The target was the transcription antitermination protein RfaH from Hyphomicrobium.

Target sequence: MSEVRLTDTRNKAWLAVNTQPHRESLAIENLKRQEYLSYCPMVRKRMVRREVLRPMFSGYIFVGLDPSQRWHPVHSTLGVRRILSFGGAPSLVADEFIQALKAREIDGAVIRPANPYEIGQKVRVTAGPFDGIIASIVDMNEADRIVVLFELLGRNAKANIDIRSLASLDM

Starting minibinder: SSEEVEKELKKFLKVFAGKKADELFELIKSLIENGQSVDSIVKIIEKRIPKKLNEDEIMMLKILVLRLKKVIDEERRRQ

The two are predicted to dock like this:
């Protein structure tokens, strides 16, 4: 029996698995007892007065299979409702996607990787009431809202700007 | 790779949208390039697919769109 499998690092197959909301942890614990690798990616979500961690895909987790494991027992695990399937077979998610999510985790939350900006970066506002202003990015979230800080009339101001209304400063 | 993600998304769209699959694929790419959010893109595409998608199908579409957006955004950063 091979102790180290190449699929454990890069090419493991992942199922997308539906649980009920708030039952992700239960499903993960029960899958772990059966020696299945499982993962629930989390994101920060801004609430009225605080940020909280929420599943990135509410009601869904990923279950990693090595080539020797069968998927059928996953379906009958306590906390699991169903395995996502299309056309009569489980739909697989590439390992590189799962590993990319894990690689972007900071303090237990996946940082949104899909925008070209970084916190601290200076940008130009290209639309809306602040069109033309140079600002610094101070926060970003998955709702494609970018919080920028700029000076207006000698005072610091913050604004929520749609990512489409920003441009990098080109030289 | 970009080719792998595009192939998977096209396969998904072919199953649910048939003849419109190529059109919807190009629409998804255009919406990504214009800075639309993944949630907005999924909502737009869901409405244009003739079959009503269930919750799991919408989630898989979201995953595929997110994967494609990541690849496109990485390519734009290198330019």
């Amino acid at each position: 029996m091979s102790e180290v499998r190449l699929t454990d690092t890069r090419n493991k197959a992942w199922l997308a698995v539906n649980t009920q909301p708030h039952r992700e942890s239960l499903a993960i614990e029960n899958l772990k007892r059966q020696e299945y690798l499982s993962y629930c990616p989390m994101v920060r979500k801004r609430m009225v007065r605080r940020e909280v961690l929420r599943p990135m895909f509410s009601g869904y987790i990923f279950v990693g299979l090595d080539p020797s494991q069968r998927w059928h027992p996953v379906h009958s695990t306590l906390g699991v409702r169903r395995i996502l399937s299309f056309g009569g077979a489980p739909s697989l998610v590439a390992d590189e996607f799962i590993q990319a999510l894990k690689a972007r985790e900071i303090d237990g939350a996946v940082i949104r990787p899909a925008n070209p900006y970084e916190i601290g970066q200076k940008v130009r506002v290209t639309a809306g009431p602040f069109d033309g202003i140079i600002a610094s990015i101070v926060d970003m979230n998955e709702a494609d809202r970018i919080v920028v800080l700029f000076e207006l009339l000698g005072r610091n101001a913050k604004a929520n700007i749609d990512i489409r209304s920003l441009a990098s400063l080109d030289m | 790779s970009s080719e792998e993600v595009e192939k998977e998304l096209k396969k998904f769209l072919k199953v649910f949208a048939g003849k419109k699959a190529d059109e919807l694929f190009e629409l998804i790419k255009s919406l990504i390039e214009n800075g639309q959010s993944v949630d907005s893109i999924v909502k737009i595409i869901e409405k244009r697919i003739p079959k009503k998608l269930n919750e799991d199908e919408i989630m898989m579409l979201k995953i595929l769109v997110l994967r494609l957006k990541k690849v496109i955004d990485e390519e734009r950063r290198r330019q």

All structures and binding outcomes described here came from computation, not from experiment.

## Variant 1: Glu57→Val

Glu57, in the binder's fourth helix, lay against target Phe86. It seemed that valine, placed in the starting design, was favorable to predicted binding, and this variant became the reference, the design to beat. Val57 still met Phe86, and a nonpolar side chain plausibly suited that ring better than a carboxylate. The pose also shifted: binder Asp56 gained a backbone hydrogen bond to target Tyr60 and binder Met60 reached target Val93, while binder Ser1 lost its backbone hydrogen bond to target Glu96.

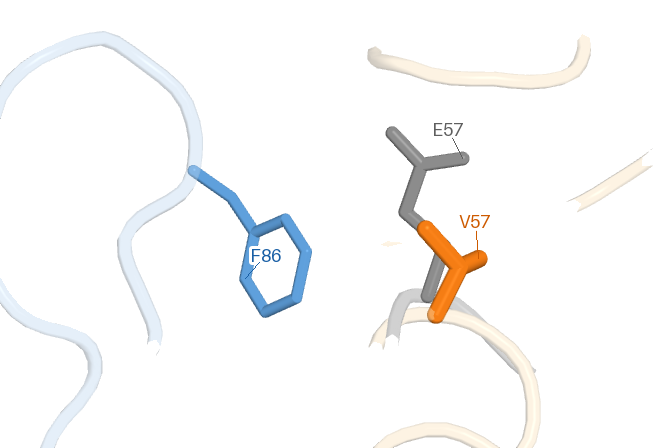
Glu57→Val beside target Phe86, with the old side chain gray, the new one orange and the target's residues blue. In every panel, a dashed line is a polar contact in that particular model; the text follows the consensus of the predictions, so the two can differ.

## Variant 2: Asp56→Trp

Binder Asp56 hydrogen-bonded to target Tyr60, formed a salt bridge with Arg82 and touched Leu84. Tryptophan probably impaired binding severely, going by the prediction, and was dropped. The variant could not be placed on the target with confidence, perhaps because a bulky, neutral ring could not replace the carboxylate's polar bonds.

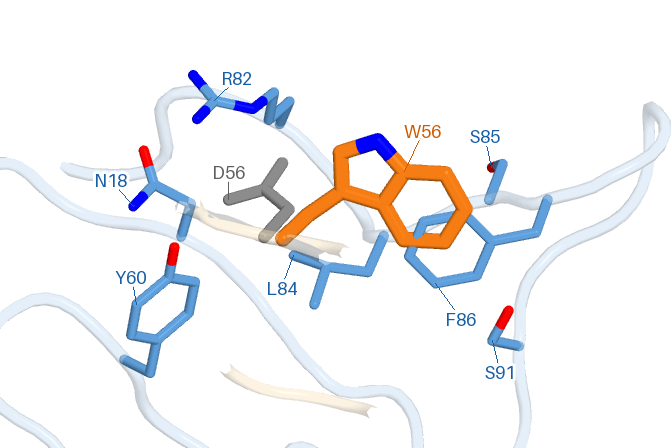
Asp56→Trp laid onto the reference pose, near target Tyr60, Arg82, Leu84 and Phe86.

## Variant 3: Leu66→Gln

Binder Leu66 rested against target Phe57 and Phe97. Computationally, the glutamine variant bound far less favorably than the reference, so leucine stayed. No reliable pose emerged. A likely cause was the cost of burying a polar amide against rings that offered it no good hydrogen-bond partner.

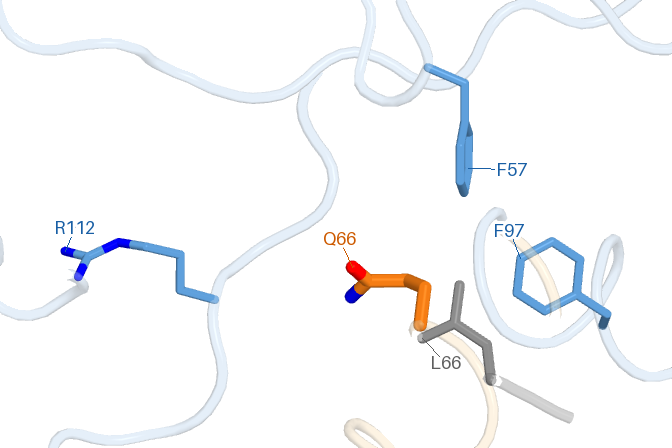
Leu66→Gln with target Phe57, Phe97 and Arg112.

## Variant 4: Arg67→Lys

Binder Arg67 leaned on target Phe97. Lysine, placed in the reference, appeared unfavorable to predicted binding and was not kept. It still touched Phe97, in a shifted pose. Since the charge was unchanged, the loss may have reflected arginine's flat guanidinium group, which offers an aromatic ring more surface.

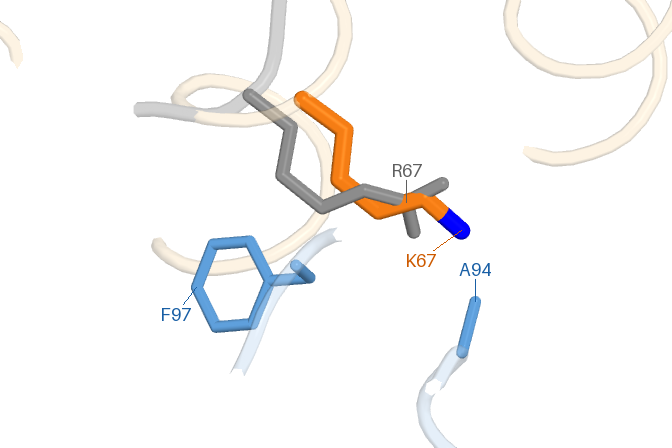
Arg67→Lys beside target Ala94 and Phe97.

## Variant 5: Gln36→Glu

Gln36, in a binder loop, had no consistent contact with the target. Glutamate probably made no difference to modelled binding, and the reference stood. Although the pose moved, Glu36 found no lasting partner either, which would explain why the added charge mattered little.

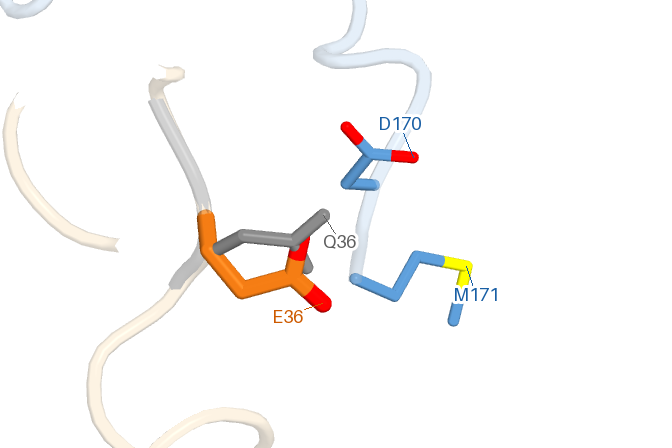
Gln36→Glu, with the old binder laid onto the new pose and target Asp170 and Met171 drawn.

## Variant 6: Met60→Phe

Binder Met60 nestled among target Leu84, Phe86 and Val93. In the calculations, the phenylalanine variant bound much worse than the reference and was discarded. The ring touched target Phe86, Ser91 and Val93 but not Leu84, and the altered pose put binder Asp73 near the like-charged target Asp162. A rigid ring may have fitted poorly where a flexible chain had lain.

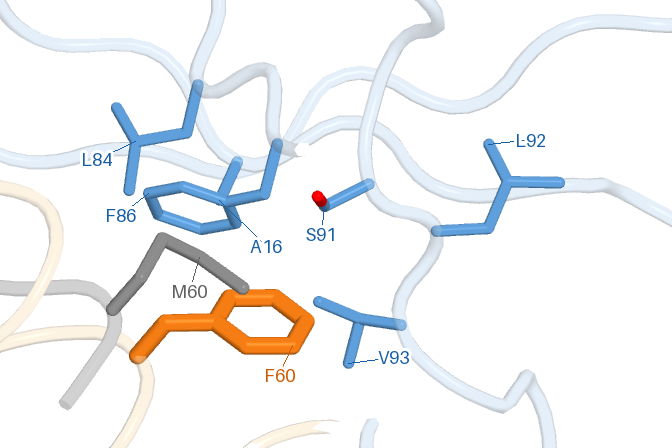
Met60→Phe among target Leu84, Phe86, Ser91 and Val93.

## Variant 7: Met60→Leu

The same binder methionine, touching target Leu84, Phe86 and Val93, became leucine. This seemed highly unfavorable to predicted binding, so Met60 remained. The pose shifted, and Leu60 met target Leu84 and Ser91 but lost Phe86 and Val93, while binder Met59 picked up target Leu84. With both a ring and a branched chain faring badly, the site apparently preferred methionine's slender shape over hydrophobicity alone.

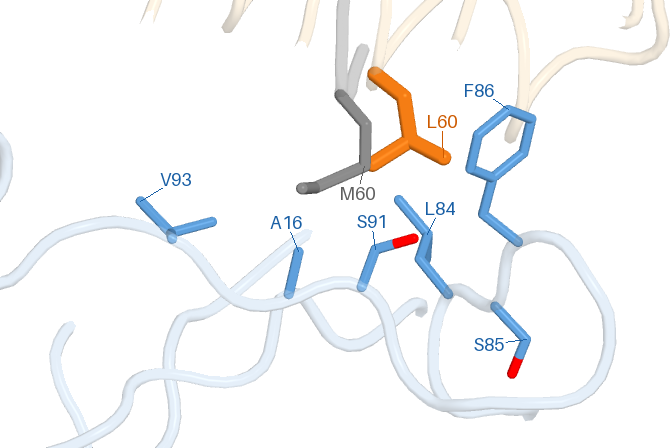
Met60→Leu with target Leu84, Phe86, Ser91 and Val93.

## Variant 8: Lys62→Met

Binder Lys62 lay alongside target Phe57. Methionine probably left computed binding about the same and was not adopted. It only grazed Phe57, suggesting that neither this contact nor the lysine's charge contributed much.

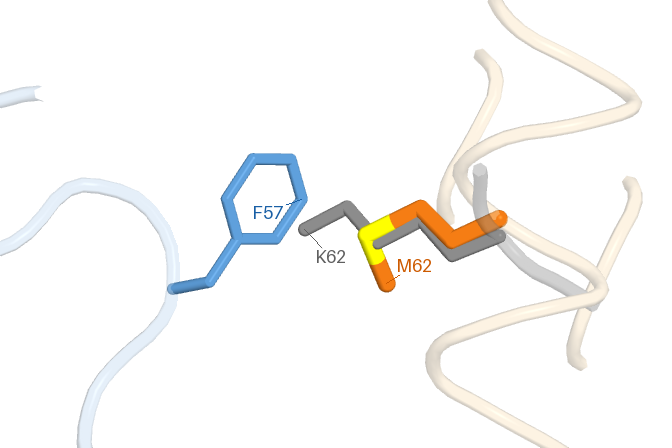
Lys62→Met next to target Phe57.

## Variant 9: Arg67→Trp

Binder Arg67, whose partner was target Phe97, became tryptophan. Computationally, this variant bound more favorably than the reference and replaced it. Trp67 covered target Val93, Ala94 and Phe97. As the pose adjusted, binder Ser1 regained its bond to target Glu96 and binder Lys70 reached target Phe97. However, binder Glu4 approached the like-charged Glu96, binder Glu55 lost a salt bridge to target Arg82, and binder Met60 left target Val93. Together with the lysine result, this suggested that a broad, flat side chain mattered more here than positive charge.

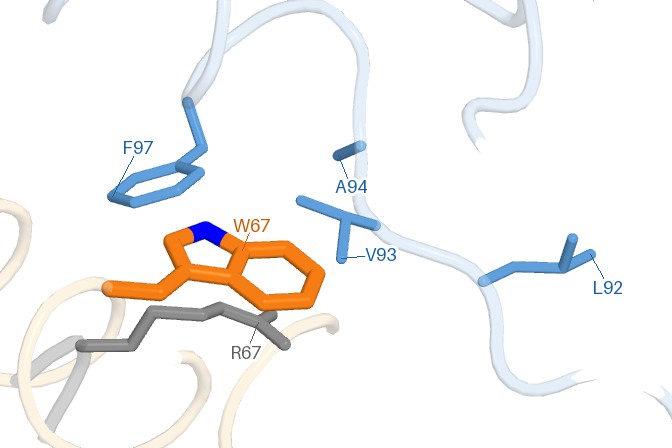
Arg67→Trp with target Leu92, Val93, Ala94 and Phe97.

## Variant 10: Asp56→Ile

Binder Asp56 still bonded to target Tyr60 and Arg82 and touched Leu84. Isoleucine probably did great harm to predicted binding, and aspartate was retained. There was no trustworthy pose to inspect. Isoleucine is much smaller than tryptophan, so the lost polar bonds were a likelier explanation for both results than bulk alone.

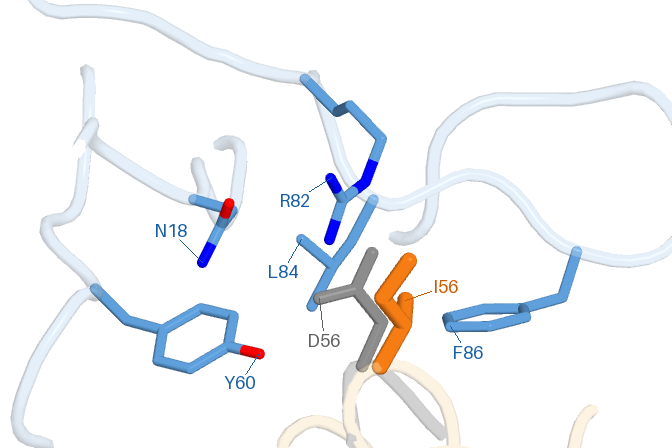
Asp56→Ile laid onto the reference pose, near target Tyr60, Arg82 and Leu84.

## Variant 11: Glu55→Asp

Binder Glu55 only brushed target Tyr60. As modelled, the aspartate variant bound comparably to the reference, which stayed in place. Asp55 made the same faint contact, so shortening the acid presumably changed little. Binder Arg77 no longer sat near the like-charged target Arg104, without evident benefit.

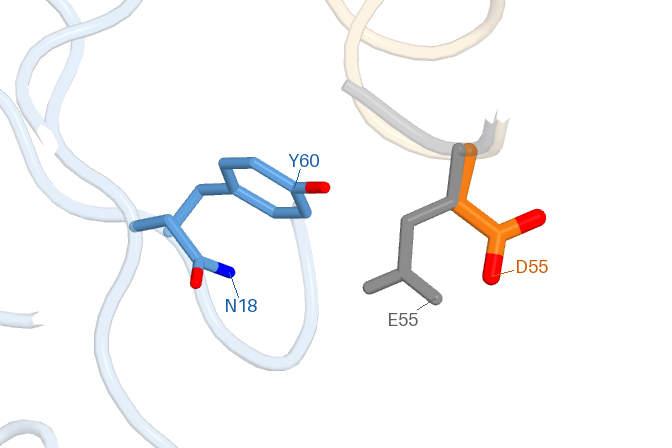
Glu55→Asp near target Asn18 and Tyr60.

## Variant 12: Phe16→Trp

Phe16, in the binder's first helix, sat against target Phe86. Tryptophan appeared unfavorable to computed binding and was set aside. It kept the Phe86 contact, and the shifted pose even restored the salt bridge from binder Glu55 to target Arg82 and the contact of binder Met60 with target Val93. The contacts did not explain the decline.

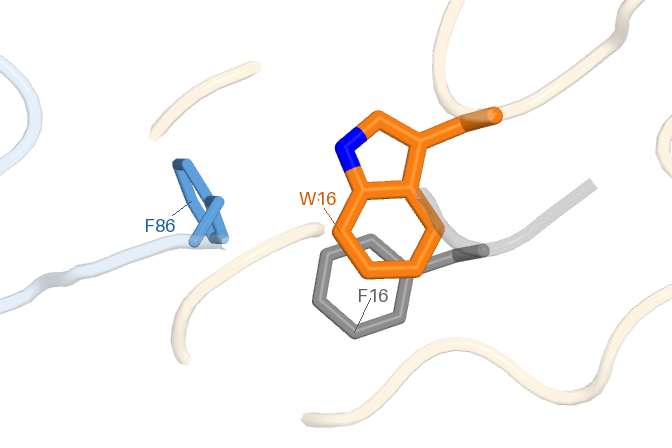
Phe16→Trp beside target Phe86.

## Variant 13: Gln36→Lys

The binder's loop residue Gln36 still lacked a regular target partner. Lysine probably had no effect on predicted binding and was not carried forward. It made no stable contact either, and tolerance of both charges suggested that this position lay outside the interface.

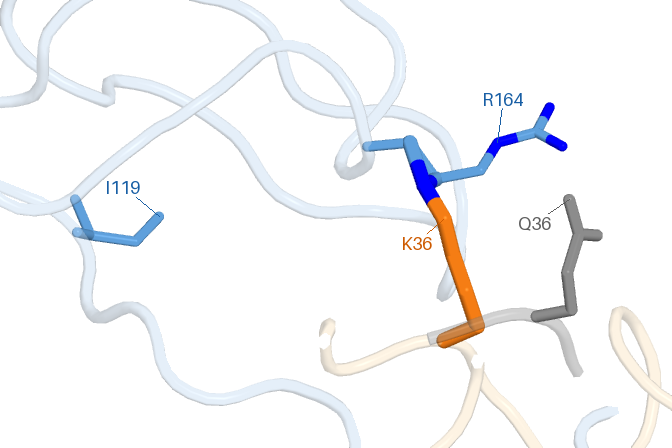
Gln36→Lys with target Ile119 and Arg164.

## Variant 14: Glu33→Arg

Glu33, in the binder's second helix, made no persistent target contact. Computationally, the arginine variant bound about as well as the reference, so glutamate stayed. The pose shifted and Arg33 skimmed target Asn160, presumably too lightly to matter.

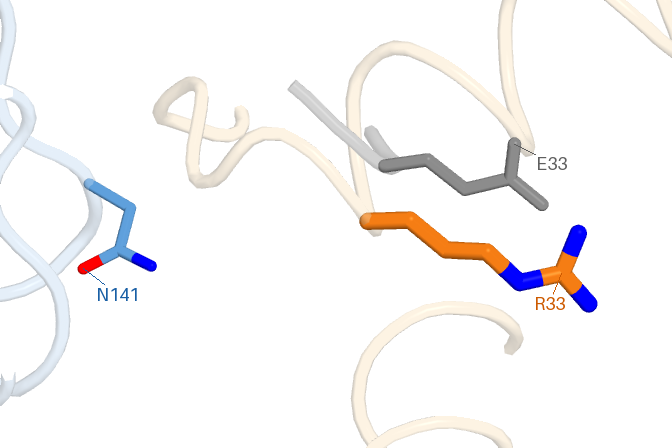
Glu33→Arg with target Asn141.

## Variant 15: Lys70→Tyr

Binder Lys70 touched target Phe97 and Leu101, close to the positive charge of target Arg104. Tyrosine, placed in the reference, seemed favorable to predicted binding and was kept. In a shifted pose, Tyr70 lay against target Phe97, Ala100, Leu101 and Arg104. It likely helped by removing charge repulsion while covering more nonpolar surface.

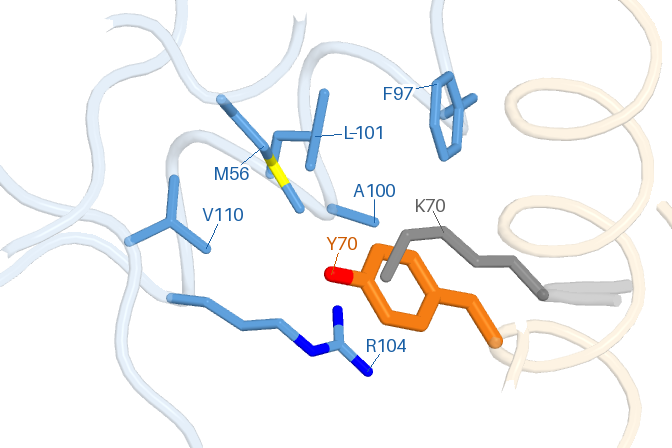
Lys70→Tyr among target Phe97, Ala100, Leu101 and Arg104.

## What the predictions favored

The best design combined Glu57→Val, Arg67→Trp and Lys70→Tyr. It was predicted to bind far better than the starting minibinder, with a confidently modelled interface.

Final sequence: SSEEVEKELKKFLKVFAGKKADELFELIKSLIENGQSVDSIVKIIEKRIPKKLNEDVIMMLKILVLWLKYVIDEERRRQ

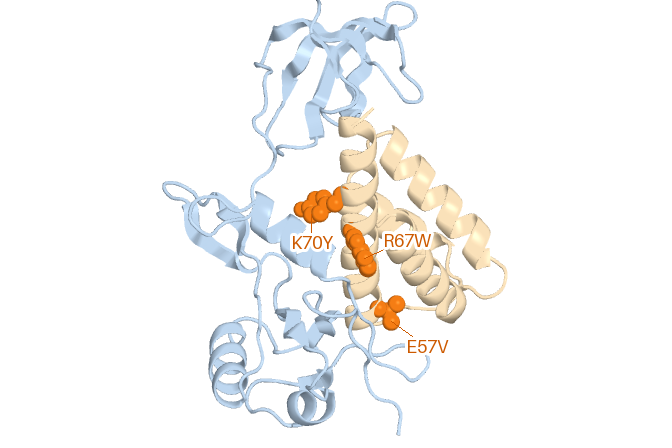
The final complex, with the target pale blue, the binder pale orange and the mutated side chains as orange spheres.

The predictions favored a binder whose fourth helix laid nonpolar side chains over the target's Phe57, Phe86 and Phe97, anchored by binder Asp56 bonding to target Tyr60 and Arg82. Around target Phe86, the preferred binder residues were a small nonpolar Val57, a flexible Met60 and, from the first helix, Phe16. Around target Phe97, they were a hydrophobic Leu66 and the aromatic Trp67 and Tyr70, with Trp67 also hydrogen-bonding to target Glu96 in the final model. Binder Met59 and Ile63 contacted target aromatics too, but were never varied.

Mutations at binder positions 33, 36, 55 and 62 made little predicted difference. The changes to avoid most were hydrophobic replacements for Asp56, a ring or branch at position 60 and a polar amide at 66, followed by lysine at 67 and tryptophan at 16.